Nanobody variants against an Amnibacterium nucleotidyltransferase

Target, the Amnibacterium nucleotidyltransferase: MAVAIGSPQDADLVTGSSGRPRLLRWHARTYRVTDAPTPLEDALASMTTHPLPVHGWRFQGTCTHDGETLVFDVVALGAGWRVLKTYA

Starting nanobody, numbered sequentially along the chain: EVQLVESGGGLVKPGGSLRLSCAASGFTVNNEWLFWFRQAPGKEREFVSAILGPDVTLYADSVKGRFTISRDNAKNSLYLQMNSLRAEDTAVYYCVTHRYEGGRTKVYWGQGTLVTVSS

Predicted starting complex, target first:
Amino acid sequence: MAVAIGSPQDADLVTGSSGRPRLLRWHARTYRVTDAPTPLEDALASMTTHPLPVHGWRFQGTCTHDGETLVFDVVALGAGWRVLKTYA
Amino acid sequence: EVQLVESGGGLVKPGGSLRLSCAASGFTVNNEWLFWFRQAPGKEREFVSAILGPDVTLYADSVKGRFTISRDNAKNSLYLQMNSLRAEDTAVYYCVTHRYEGGRTKVYWGQGTLVTVSS
Repeated sequence: MAVAIGSPQDADLVTGSSGRPRLLRWHARTYRVTDAPTPLEDALASMTTHPLPVHGWRFQGTCTHDGETLVFDVVALGAGWRVLKTYA
Repeated sequence: EVQLVESGGGLVKPGGSLRLSCAASGFTVNNEWLFWFRQAPGKEREFVSAILGPDVTLYADSVKGRFTISRDNAKNSLYLQMNSLRAEDTAVYYCVTHRYEGGRTKVYWGQGTLVTVSS
């Protein structure tokens, strides 16, 4: 279990057999991944020749209840996942 | 337009301290991905430290325990407190933001501030 600093809860990221995100539970909402997720490591790779110490994903998620669609940046932190930022 | 302007570089003796500042305009620093990178003469640009989103911080092993990254949302600024400076910390230090805009990733770099650590 991990508790986000200044936030009451972590995200729960469900991955498929390839390790890619399929579903995100966050803020009592469930988002289905609706694009091809990009590793955050790859998004940052152009900035340096050495890997940054980060493991995470950028993906589009669509809420299963009301269709709200956001882009999420998530990272592995401790034993869980943290949403770093959302984009409308 | 997005701009990042670094300041606070200078000449300092080994063991000394400096505080670098980065004033941002054209976006708010709150919940953004903000980085310090550095480049020493003749070397590749290297990662120093980052704040990712609200409160996740990262440090290169070479600076861990000596450098502290921070953000002041009211002043729209990023800082790097550098303590116990060593000759190998001599470099141009860059403030960097990594932003997702219009479905694309954009990386913005400041012009840099020079830190020289010398006897």

Nothing was measured in a lab; the structures and the effect of each change were all computed predictions.

1. The first candidate carried L58->Y in CDR2, where leucine only grazed the target's loop residues P53 and V54. Introduced into this binder, the change was a predicted improvement for binding. Tyrosine packed against both residues, and binder L52 also reached target V54, probably because the broad ring filled out this nonpolar patch. This became the running best.

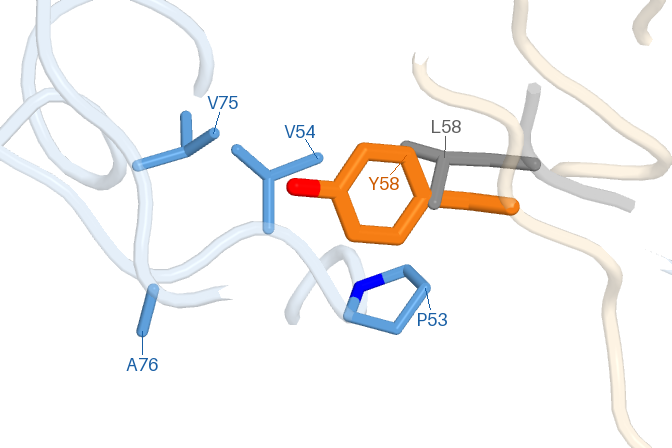
L58->Y, with the old side chain gray, the new one orange, and target P53, V54, V75 and A76 blue. Dashes in these pictures mark polar contacts in a single prediction; a bond that most other predictions lack is treated as absent in the text.

2. P54->I replaced a CDR2 proline that brushed target L84. Introducing it kept the predicted affinity about the same, and it was not carried forward. Isoleucine found no lasting partner, so its extra nonpolar surface apparently went unused.

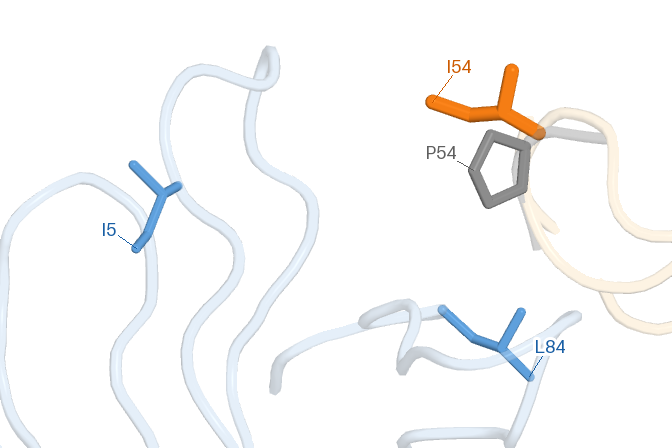
P54->I beside target I5 and L84.

3. P54->V put a smaller branched residue in place of the same proline, at the edge of target L84. It left the nanobody an equally good binder in the prediction, and proline stayed. Valine only skimmed target R82, seemingly trading one marginal contact for another.

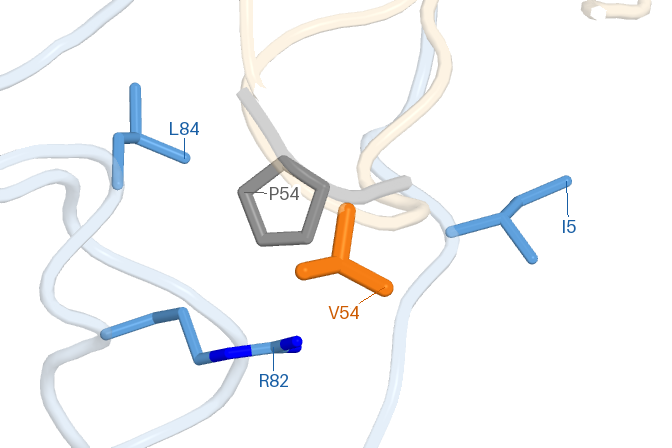
P54->V with target I5, R82 and L84.

4. Y59->M altered a CDR2 tyrosine that had no steady contact with the target. The expectation from modelling was that it left binding unchanged, and it was set aside. Methionine lightly touched target M1, A2 and V3. Binder D55 gained a hydrogen bond to target S7 and binder T57 bonded to the backbone of target I5, while binder V56 lost target L77. These shifts brought no evident net benefit.

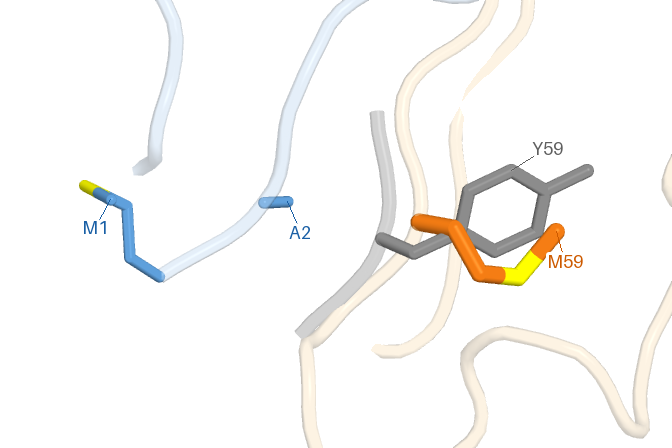
Y59->M near target M1 and A2.

5. F35->M exchanged a CDR1 ring that rested on M47 in a target helix. In comparison to the running best, this candidate showed a predicted loss of affinity and was dropped. Methionine still packed against target M47, so the contacts alone did not explain the loss. A rigid ring may have supported that flexible side chain better than another flexible chain could.

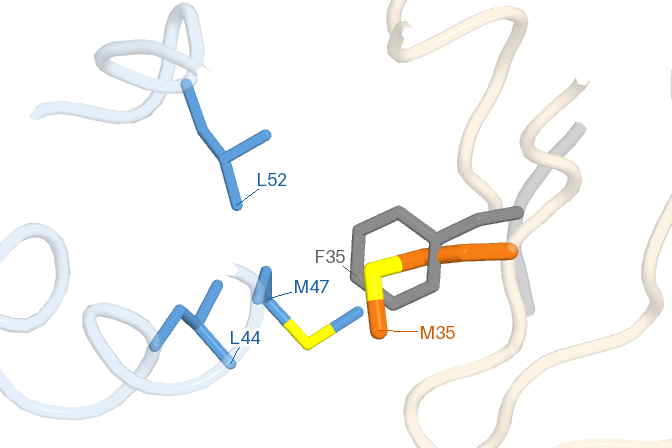
F35->M among target L44, M47 and L52.

6. Y100->K changed a CDR3 tyrosine that lay against the target's strand residues R58 and Y87. In this binder it was a computed setback for binding, and tyrosine was retained. Lysine lost both packing contacts and put a positive charge near target R58, and either effect could have hurt. Elsewhere, binder D55 gained a hydrogen bond to target S7, and binder V56 lost target L77.

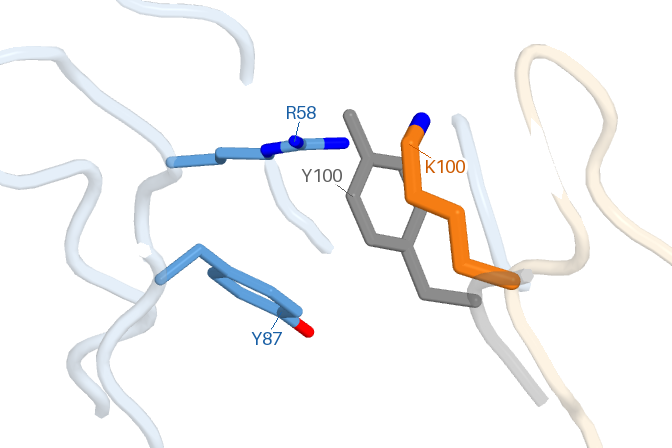
Y100->K beside target R58 and Y87.

7. H98->L replaced a CDR3 histidine that hydrogen-bonded to the backbone of target A43 and leaned on target L44 and M47. Introducing leucine maintained the modelled affinity, and the running best stood. The packing survived without the hydrogen bond, suggesting that covering the nonpolar face of this helix was what mattered most.

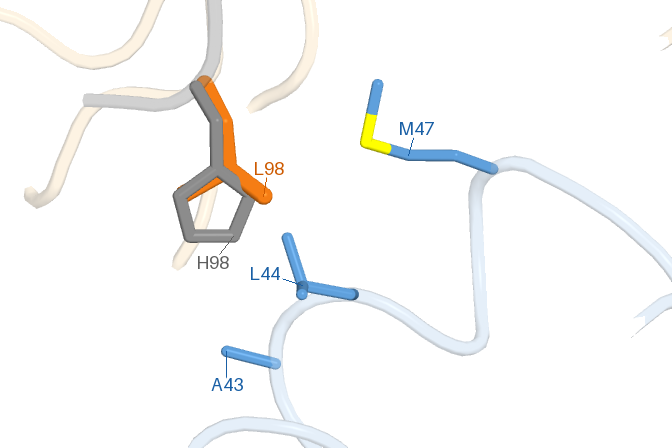
H98->L with target A43, L44 and M47.

8. E32->D shortened a CDR1 acid that formed a salt bridge with target K85. The nanobody was predicted to remain an equally good binder, and glutamate stayed. Aspartate made the same bridge, the flexible lysine presumably accommodating its shorter reach.

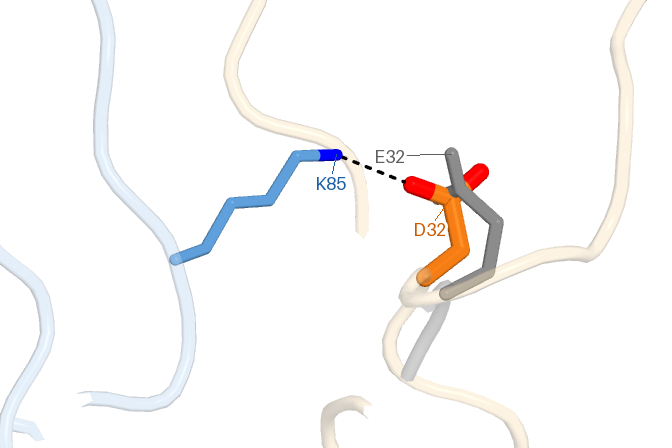
E32->D next to target K85.

9. T105->D changed a CDR3 threonine that made only glancing contact with target A43 and R58. The prediction was that it strengthened binding. Aspartate settled against A43 and formed a salt bridge with R58, and pairing that positive charge was the likely source of the gain. The change joined Y58 in the running best.

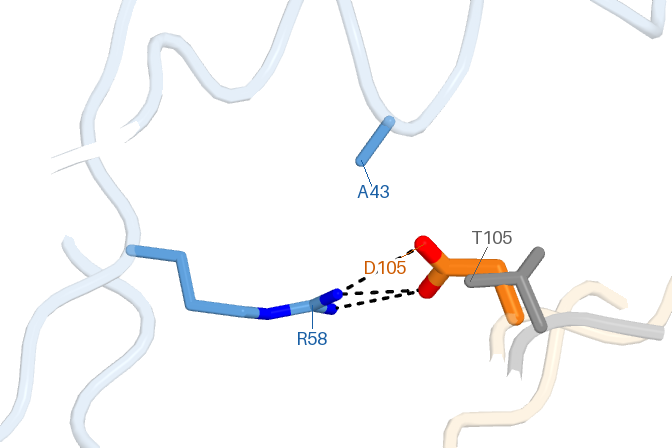
T105->D with target A43 and R58.

10. P54->G removed the CDR2 proline ring that just reached target L84. Compared with the running best, this candidate showed no real change in computed affinity and was not kept. Glycine made no stable contact, although binder V56 picked up target R82. As with isoleucine and valine, little seemed to depend on the side chain here.

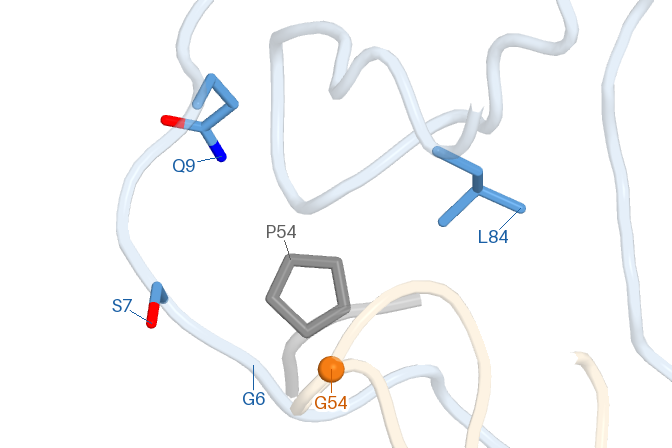
P54->G near target G6, S7, Q9 and L84.

11. Y58->S put a small polar residue in place of the CDR2 ring covering target P53 and V54. Introduced here, it was a large predicted setback for binding and was discarded. Serine hydrogen-bonded to the backbone of P53 but gave up the packing on both residues. One polar bond was apparently poor compensation for that much nonpolar contact.

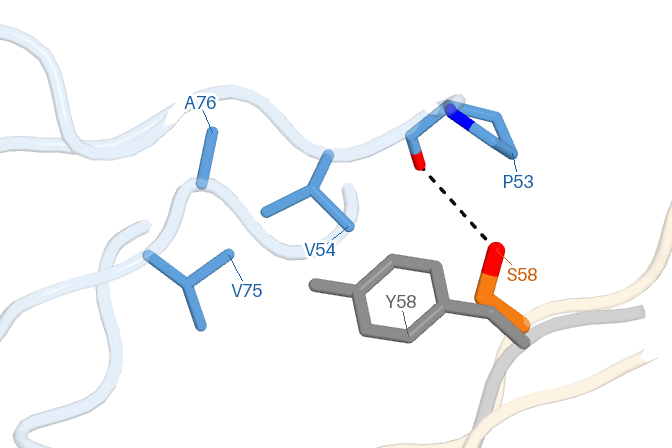
Y58->S with target P53, V54, V75 and A76.

12. Y58->L returned the tyrosine lying on target P53 and V54 to the starting leucine. Introducing it lowered the predicted affinity, so tyrosine stayed. Leucine packed only on P53, and binder L52 lost target V54, though binder V56 gained target V75. The order of tyrosine, then leucine, then serine suggested that this loop rewarded broad nonpolar coverage.

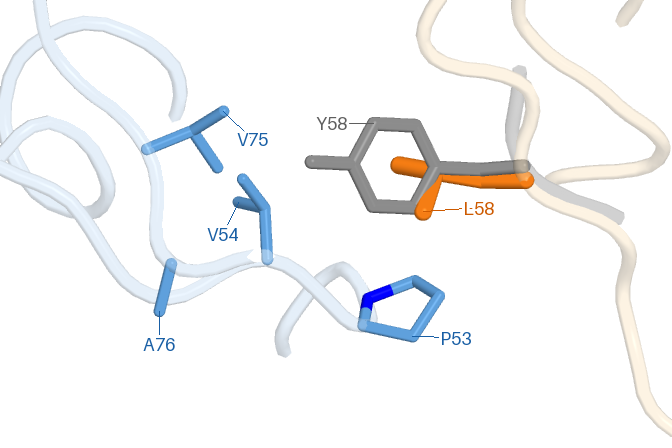
Y58->L beside target P53, V54, V75 and A76.

13. W33->F reduced a CDR1 aromatic that sat against target L40, L44, D73 and L84. It left the nanobody a stronger predicted binder and entered the running best. Phenylalanine kept all those partners except L40, and binder P54 now packed on target L84. However, binder V96 lost target M47, and binder R99 approached the like-charged target K85. The contacts did not readily explain the gain; perhaps the smaller ring seated more comfortably.

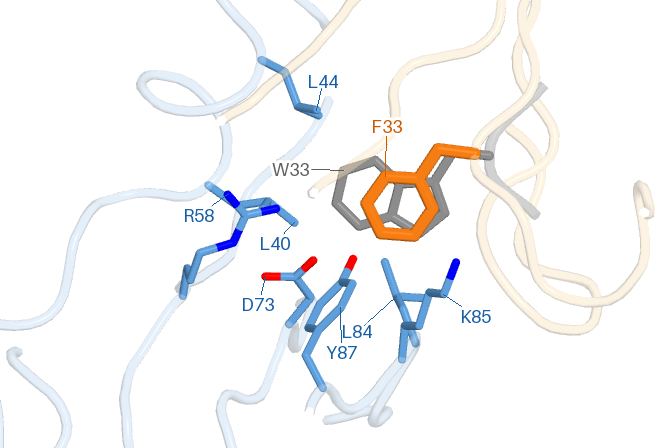
W33->F among target residues including L40, L44, D73 and L84.

14. G53->W added a bulky side chain at a CDR2 glycine that scarcely met target L84. Modelling suggested that it greatly weakened binding, and glycine was retained. Tryptophan and binder F33 both packed on target K85, the backbone of binder N31 hydrogen-bonded to that lysine, and binder R99 was no longer close to it. These favorable-looking contacts did not account for the loss. The loop may have needed glycine's small size or backbone freedom.

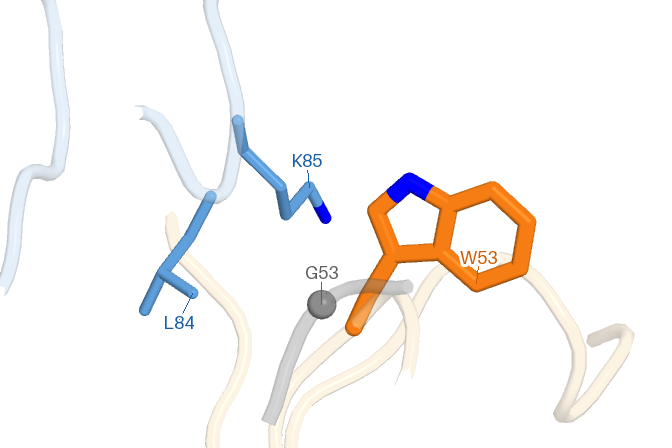
G53->W next to target L84 and K85.

15. Y100->F took the hydroxyl off the CDR3 ring that contacted target R58 and Y87. Relative to the running best, the candidate showed essentially unchanged predicted affinity and was not adopted. Phenylalanine preserved both contacts. Taken with the lysine result, this implied that the ring was useful and the hydroxyl dispensable.

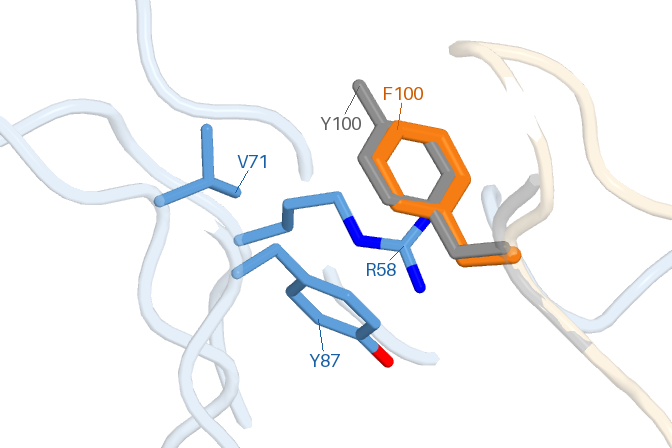
Y100->F with target R58, V71 and Y87.

16. T57->I replaced a CDR2 threonine that hydrogen-bonded to the backbone of target I5 through both its main chain and its side chain. In this binder the change was computed to be neutral for binding, and threonine stayed. Isoleucine packed against I5 while its backbone paired with target V3, so the target's N-terminal loop seemed able to accept either arrangement.

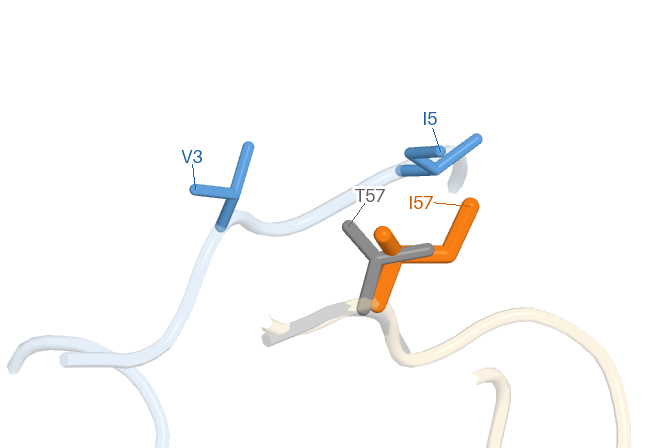
T57->I beside target V3 and I5.

The best design overall combined W33->F, L58->Y and T105->D. It was predicted to bind far better than the start, and its interface was modelled with confidence.

Final sequence: EVQLVESGGGLVKPGGSLRLSCAASGFTVNNEFLFWFRQAPGKEREFVSAILGPDVTYYADSVKGRFTISRDNAKNSLYLQMNSLRAEDTAVYYCVTHRYEGGRDKVYWGQGTLVTVSS

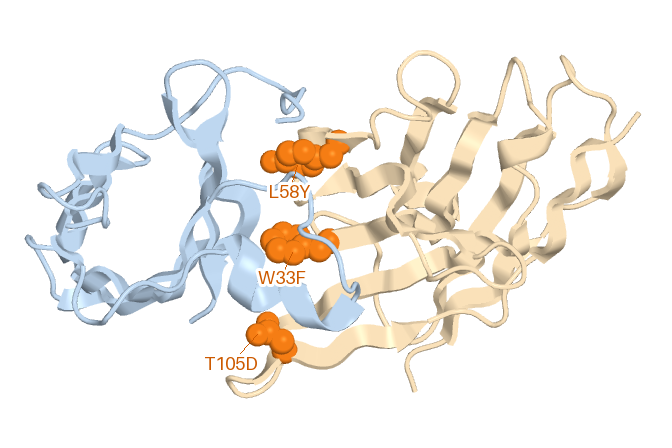
The final complex, with the target pale blue, the binder pale orange and the side chains that differ from the start as orange spheres.

For this target, the predictions favored aromatic packing flanked by acids. They preferred tyrosine at binder position 58 over target P53 and V54, phenylalanine at 33 against target L44, D73 and L84, phenylalanine at 35 on target M47, and tyrosine or phenylalanine at 100 against target R58 and Y87. Histidine or leucine at 98 served equally on the helix, where binder F37, V107 and W109, never varied, also surrounded target M47. Aspartate at 105 suited target R58, either acid at 32 suited target K85, and the untested binder D55 paired with target R82.

Binder positions 54, 57 and 59 tolerated the changes tried without gaining from them. The predictions argued against shrinking Y58, exchanging F35 for methionine, placing lysine beside target R58, and loading G53 with a bulky side chain.